# Substitutions in a nanobody against ribosome hibernation promoting factor

The target is ribosome hibernation promoting factor from Planctomycetota.

Target sequence: MRVQITAKHVDMTDEIRDYAEERGEKLGRFYDRITAVDVVLTRDGNDYGAEMICHGTRGQKLMAKLSHEDLFAAIDLVTDKMERQVTKLKEKVRGHHARETPKLSAGVELPSPDQEQYGEDWL

Starting nanobody, numbered sequentially along the chain: QVQLVESGGGLVQPGGSLRLSCAASGSTSNIVMMGWYRQAPGEQRESVASMLPFGKTNYADSVKGRFTISRDNAKNTVALQMNSLKPEDTAVYYCHAALEINDRAKSYWGQGTQVTVSS

Backbone model:
């Protein structure tokens, strides 16, 4: 798996590069069918933007972006957004050979990942 | 539209402990991160610890193993337990929350509380 970091109007220090690379590599540990991660770091005024693009083994392409005034926080937050998308992709791949939605014997359906979000409280 | 109220801080000897607390009120449903930053005199504000959804945490290398961030969702509070304090931990500590609106995580800040580690 390859991780590539690109900067636009951001002074790319070793610290920034290492931080972004570690976060990109974390996605490969999270899902082994990721082949490449591109991270684009930008600056616009007082905000830093982080964009992350994941490429899958079957040509899948996932994108997340988010801006924040702290570049390292922007990287953490965009990685979290991407992990949620990768989770949904993982569930779709597993669900294709198990097309039927199993119901629990008590008649309770499992909640879908799309309904698990940060909600009214932040967890 | 979020208000953060900090408590804690004070003067402590090297090796001592302090616990900071922060309560969030207002429109808290879009919070995507809560945590703590600190700023020493003449320095830029830096991240100390953060908590993302589902209990994911990040720590600055200088505090890892000594500081612990925790939270209580029922009270919309976050706390920072600071152990084995060193003089270099002396700073004003700020509670921080990020709320996501569209693709922007907007920052909200507490008033700051002084932590002084000195003999």
């Amino acid at each position: 798996m390859r991780v590539q970091i690109t900067a636009k109007h951001v002074d790319m220090t070793d610290e920034i590069r290492d931080y972004a690379e570690e976060r990109g590599e974390k996605l490969g540990r999270f899902y082994d069918r990721i082949t490449a991660v591109d991270v684009v770091l930008t600056r616009d005024g007082n905000d830093y933007g982080a964009e992350m693009i994941c490429h899958g083994t079957r040509g899948q392409k996932l994108m997340a972006k988010l801006s924040h005034e702290d570049l390292f926080a922007a990287i953490d937050l965009v990685t979290d957004k991407m992990e949620r998308q990768v989770t949904k992709l993982k569930e779709k791949v597993r669900g294709h050979h198990a097309r039927e939605t199993p119901k629990l014997s008590a008649g309770v359906e499992l909640p879908s990942p799309d309904q698990e979000q940060y909600g009214e409280d932040w967890l | 539209q979020v208000q953060l109220v900090e408590s804690g801080g004070g003067l402590v000897q090297p090796g001592g402990s302090l616990r900071l607390s922060c309560a969030a009120s207002g429109s808290t449903s879009n919070i995507v991160m809560m945590g703590w930053y600190r700023q020493a005199p003449g320095e830029q504000r830096e991240s100390v610890a953060s908590m993302l959804p589902f209990g994911k945490t990040n720590y600055a290398d200088s505090v890892k193993g000594r500081f612990t961030i925790s939270r209580d969702n029922a009270k919309n509070t976050v706390a920072l337990q600071m152990n084995s304090l060193k003089p270099e931990d002396t700073a004003v500590y700020y509670c921080h929350a990020a709320l996501e609106i569209n693709d922007r995580a907007k920052s909200y800040w507490g008033q700051g509380t002084q932590v002084t580690v000195s003999s």

All structures and binding outcomes here are computed predictions, and none has been measured.

## 1. F54→T/N58→D/D103→E

In the starting nanobody, F54 rests on target Y118 and N58 hydrogen-bonds to target R23. D103 touches target K65, pairs backbones with S67 and forms a salt bridge with K81. The variant shows greatly reduced predicted binding.

D58 finds a salt bridge to target K26, but T54 makes only glancing contact and E103 misses K81. The nanobody shifts, taking its V32 and L52 off target L77. That lost hydrophobic contact may contribute. The starting design remains the current lead.

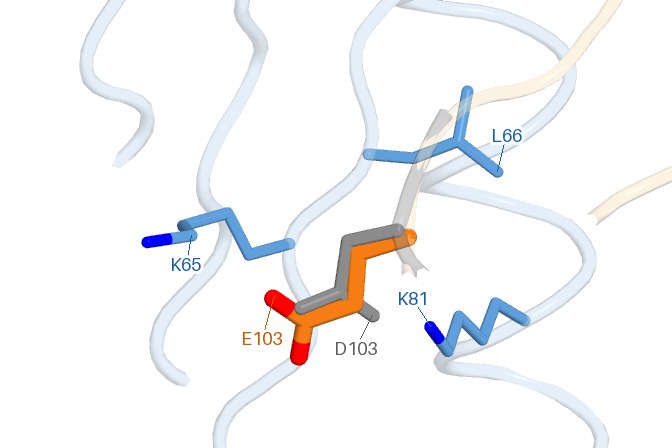
D103→E beside target K65, L66 and K81, with the old side chain gray, the new one orange and target residues blue. Dashes in these pictures mark polar contacts in a single prediction; some don't hold up in repeat predictions, and the text doesn't count them.

## 2. M34→W/K56→R/R104→Y

M34 lies against target W122, while K56 forms salt bridges with target D80 and E83, and R104 with target D47. This variant is predicted to bind less tightly than the current lead.

Y104 still reaches D47, and R56 keeps E83 but approaches the positive target K26. W34 has no stable partner, and neighbouring contacts with target W122 and L123 disappear. Both repulsion and lost packing are plausible costs.

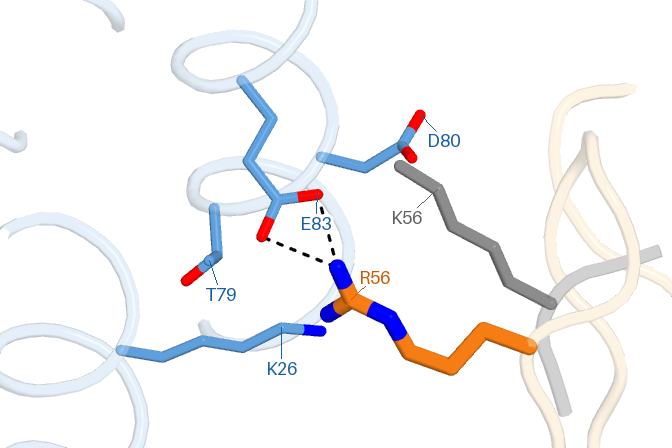
K56→R with target K26, T79, D80 and E83.

## 3. I31→W/M51→Y/R104→Y

I31 and M51 both touch target W122, and R104 pairs with target D47. Against the current lead, the computed outcome is a loss.

Neither W31 nor Y51 settles on the target, and Y104 trades the salt bridge for packing against target D47 and S67. The rings may fit poorly where the aliphatic side chains met W122, though the substitutions cannot be judged separately.

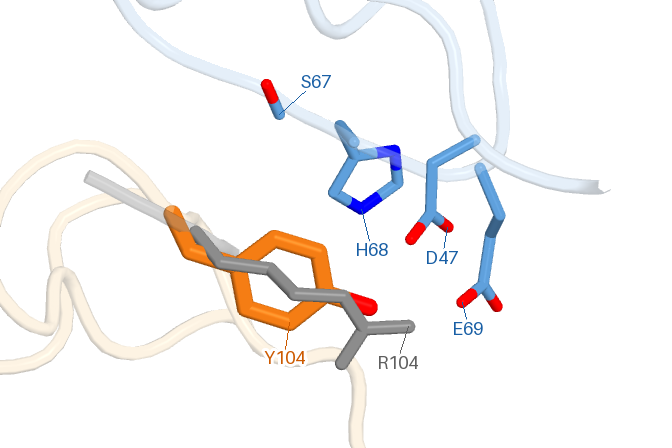
R104→Y with target D47, S67, H68 and E69.

## 4. M33→Q/F54→Y/S107→D

M33 covers target A73 and L77, F54 meets target Y118, and S107 hydrogen-bonds to target H68 and E69. Together the substitutions make predicted binding weaker.

Y54 adds contact with target R84, Q33 retains only L77, and D107 holds H68 but sits near the acidic E69. Nanobody V32 and L52 again leave L77, so poorer burial of that leucine may be responsible.

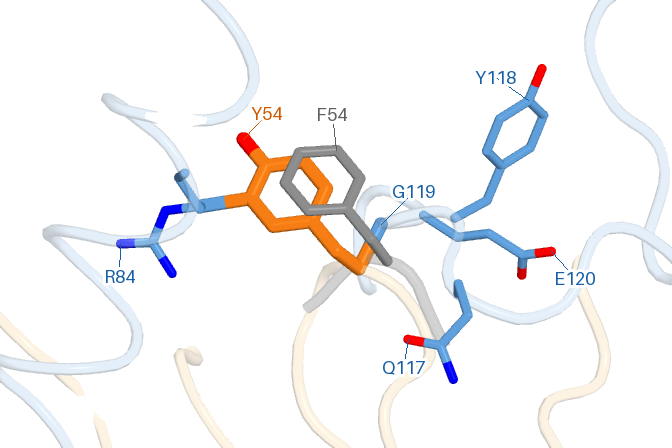
F54→Y near target R84 and Y118, with the old binder superposed on the new pose.

## 5. M51→L/G55→W/E100→L

M51 contacts target W122 and G55 grazes target L123. E100 lies on target L66 and forms a salt bridge with K81. The variant shows sharply reduced binding in the prediction.

No reliable docking emerges, so there are no new contacts to interpret. Leucine cannot make the salt bridge, and tryptophan could strain a glycine site, but both explanations are conjecture.

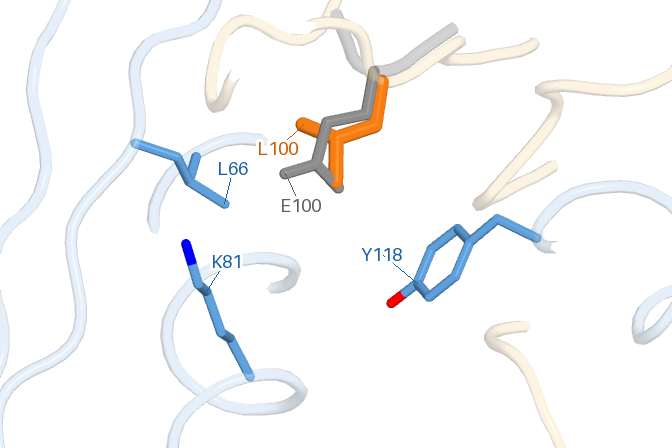
E100→L with target L66, K81 and Y118.

## 6. P53→L/F54→A/D103→E

P53 only brushes target D80 and W122, F54 sits on target Y118, and D103 engages target K65, S67 and K81. This variant is predicted to bind more tightly and becomes the current lead.

L53 now leans on target R84, and the A54 backbone hydrogen-bonds to D80. E103 keeps the S67 pairing, although the salt bridges from nanobody positions 56 and 103 are gone. Removing the proline and the bulky ring probably lets CDR2 settle against the target helix. D103→E also appeared in variant 1, and its own effect is unresolved.

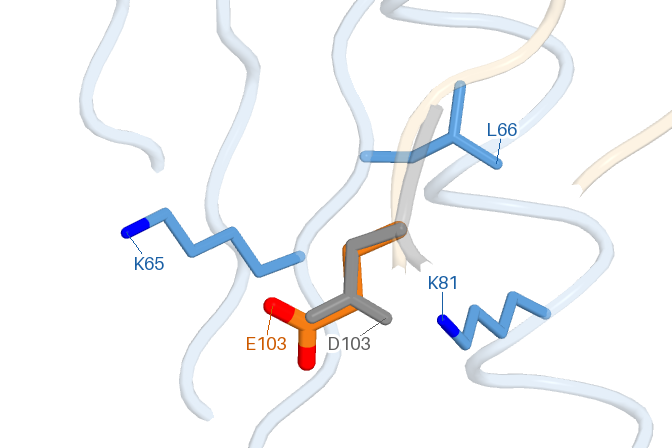
D103→E with target K65, L66 and K81.

## 7. L53→I

L53 in the current lead rests against target R84. The modelled result of swapping it for its isomer is a loss.

I53 touches target R84, Y118 and W122, yet the A54 backbone lets go of target D80. Branching at the β-carbon may disturb the loop, costing more than the extra packing returns.

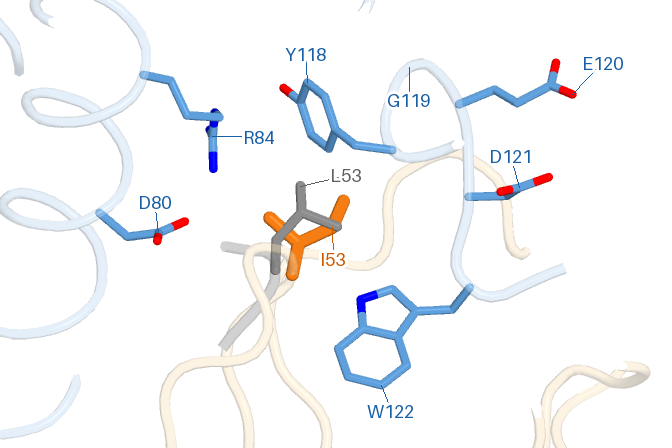
L53→I with target D80, R84, Y118 and W122.

## 8. V32→T

V32, in CDR1, contacts target L77. The substitution makes predicted binding much weaker.

T32 touches the same leucine, so the contacts alone do not explain the drop. Threonine replaces a methyl with a hydroxyl, which is probably costly to bury against a hydrocarbon.

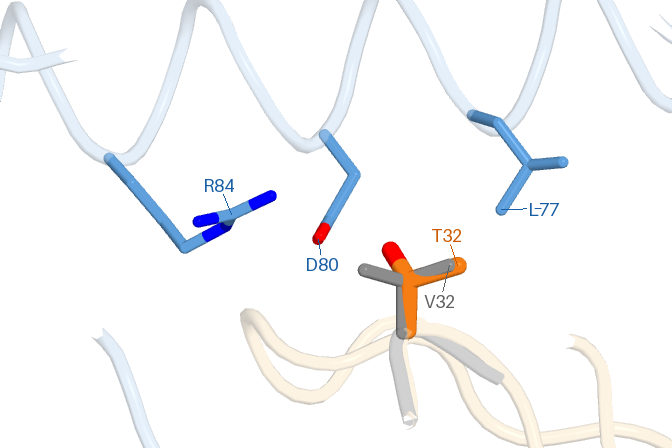
V32→T with target L77, D80 and R84.

## 9. A105→N

A105, in CDR3, pairs backbones with target S67 and nestles against L66 and H68. The variant shows greatly reduced computed binding.

N105 reaches target L66 and L77 but loses the backbone pairing. As the nanobody moves, its L53 and A54 also release target R84 and D80. Asparagine seems too large or too polar for this spot on the strand.

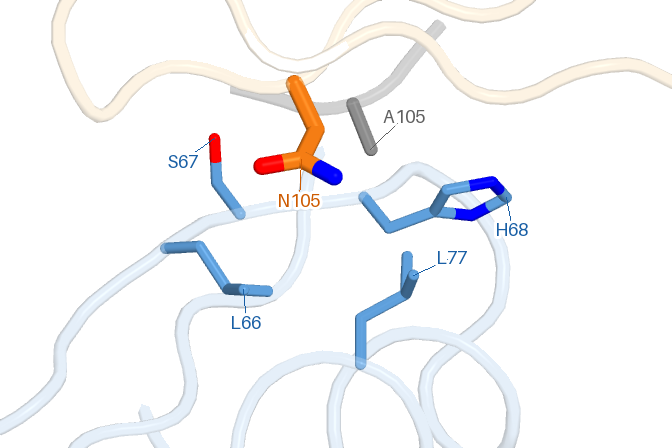
A105→N with target L66, S67, H68 and L77.

## 10. S107→D

S107 hydrogen-bonds to target H68 in the current lead. The variant is expected to bind more tightly, and D107 is carried forward.

Aspartate keeps that bond, but lies near the negative target E69, and nanobody A105 slips off H68. These contacts do not explain the gain. The same substitution was part of the losing variant 4, a reminder that a combination can mask a useful change.

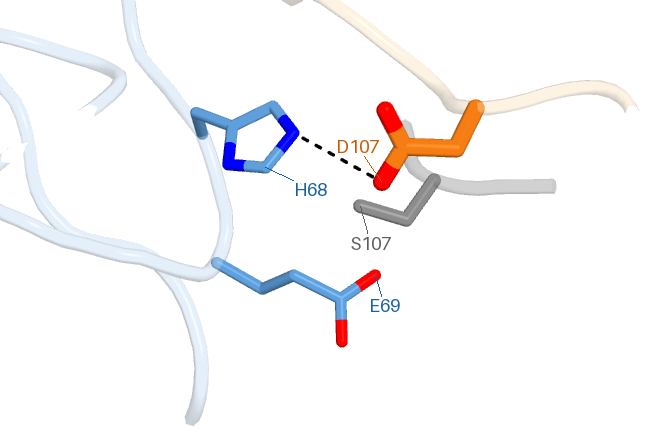
S107→D with target H68 and E69.

## 11. M34→T/A98→V/D107→N

Neither M34 nor A98 has a persistent target contact in the current lead, while D107 bonds to target H68 beside E69. The predicted outcome is a gain, and all three substitutions are kept.

V98 now reaches target L77, N107 hydrogen-bonds to both H68 and E69, and T34 has no stable partner. Nanobody A105 regains H68 while leaving target L66. Better cover of L77 and relief of charge repulsion could each help, but neither is isolated.

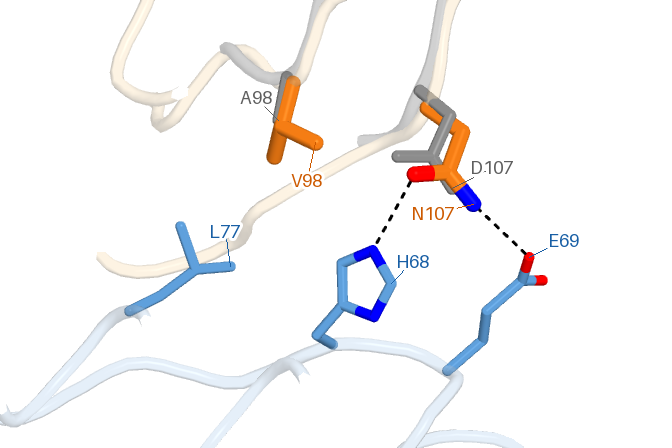
D107→N and A98→V with target H68, E69 and L77.

## 12. L53→P/R104→K/N107→D

L53 touches target R84 and bonds through its backbone to D80. R104 skims target S67, and N107 bonds to target H68 and E69. The combination makes modelled binding much weaker.

K104 gains a salt bridge to target D47, but proline has no amide hydrogen to offer D80, and D107 returns a negative charge beside E69. Nanobody V32 and M33 both come off target L77. These losses probably outweigh the new ion pair.

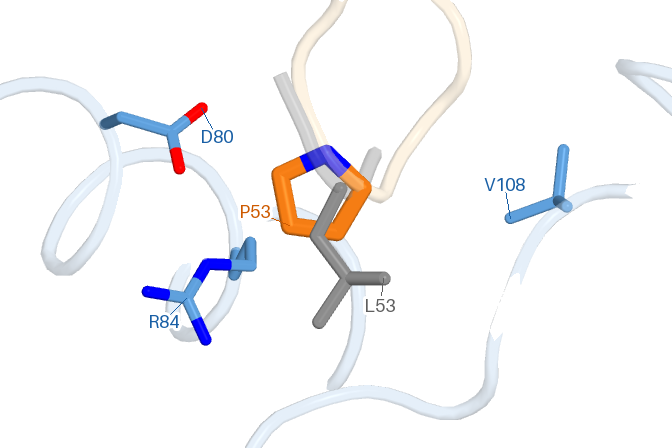
L53→P near target D80 and R84, with the old binder superposed on the new pose.

## 13. E103→M

E103 lies along target K65 and pairs backbones with S67. The variant is predicted to bind about as tightly as the current lead, which keeps E103.

M103 makes the same contacts, suggesting that the main chain matters more here than the charge.

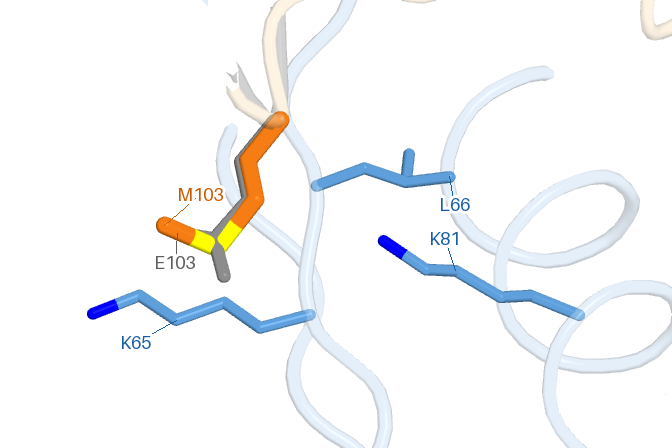
E103→M with target K65, L66 and K81.

## 14. L52→P/L53→R/E103→I

L52 rests on target D80, L53 engages target D80 and R84, and E103 meets target K65 and S67. The variant shows far lower predicted binding.

I103 preserves the strand pairing and P52 still touches D80. However, R53 puts a positive charge beside R84, and nanobody positions 53 and 54 lose their backbone bonds to D80. The damage most likely lies in CDR2.

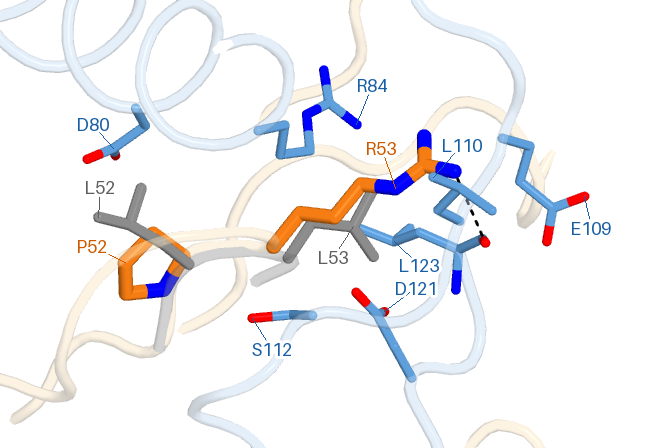
L53→R and L52→P near target D80, R84 and L123, with the old binder superposed on the new pose.

## 15. L52→I

L52 sits against target D80. Relative to the current lead, the computed outcome is a large loss.

I52 keeps that contact, but the nanobody shifts and the L53 and A54 backbones both release D80. As at position 53, β-branching appears to disturb the loop geometry these bonds need.

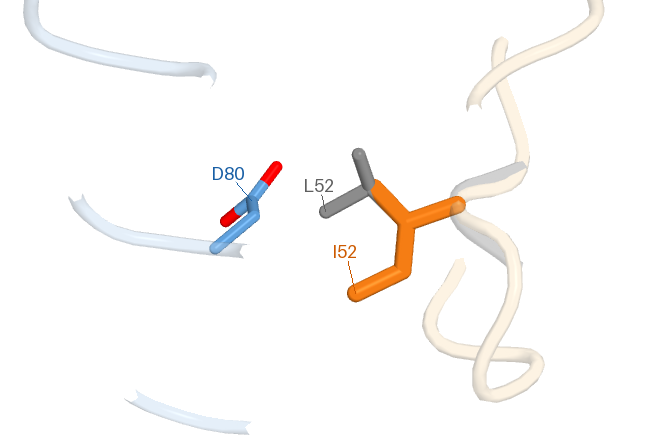
L52→I beside target D80, with the old binder superposed on the new pose.

## The resulting design and what the target favors

Variant 11 is the best overall, with a confidently modelled interface and far better predicted binding than the start. It carries M34→T/P53→L/F54→A/A98→V/D103→E/S107→N.

Final sequence: QVQLVESGGGLVQPGGSLRLSCAASGSTSNIVMTGWYRQAPGEQRESVASMLLAGKTNYADSVKGRFTISRDNAKNTVALQMNSLKPEDTAVYYCHAVLEINERAKNYWGQGTQVTVSS

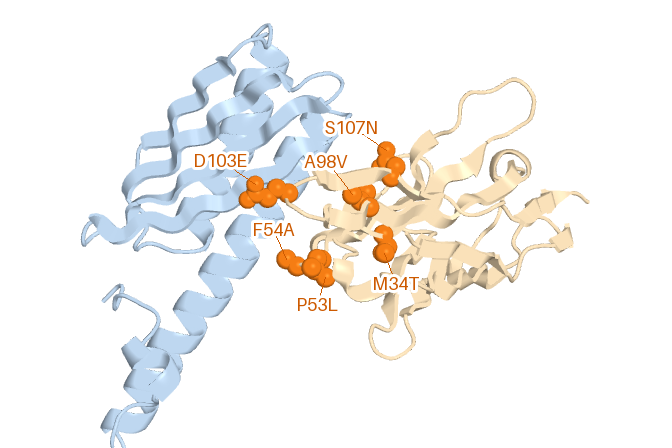
The final complex, with the target pale blue, the binder pale orange and side chains that differ from the start as orange spheres.

On the target helix, the predictions favor hydrophobic cover for L77, supplied by nanobody V32, M33 and V98. They also favor a CDR2 whose backbone can hydrogen-bond to target D80, with leucines at 52 and 53 and a small alanine at 54.

Along the target strand, they favor backbone pairing with S67 from nanobody positions 103 and 105. Position 103 accepts glutamate or methionine, whereas 105 does much better with alanine than asparagine. Nearby, E100 complements target K81, and the neutral, polar N107 bonds to target H68 and E69, although aspartate can also serve there.

The predictions argue against a hydroxyl at nanobody position 32, β-branching at 52 or 53 and, less certainly, proline at either or arginine at 53. Extra salt bridges or contacts with the target's C-terminal tail are not expected to repay the loss of L77 packing or of the backbone hydrogen bonds.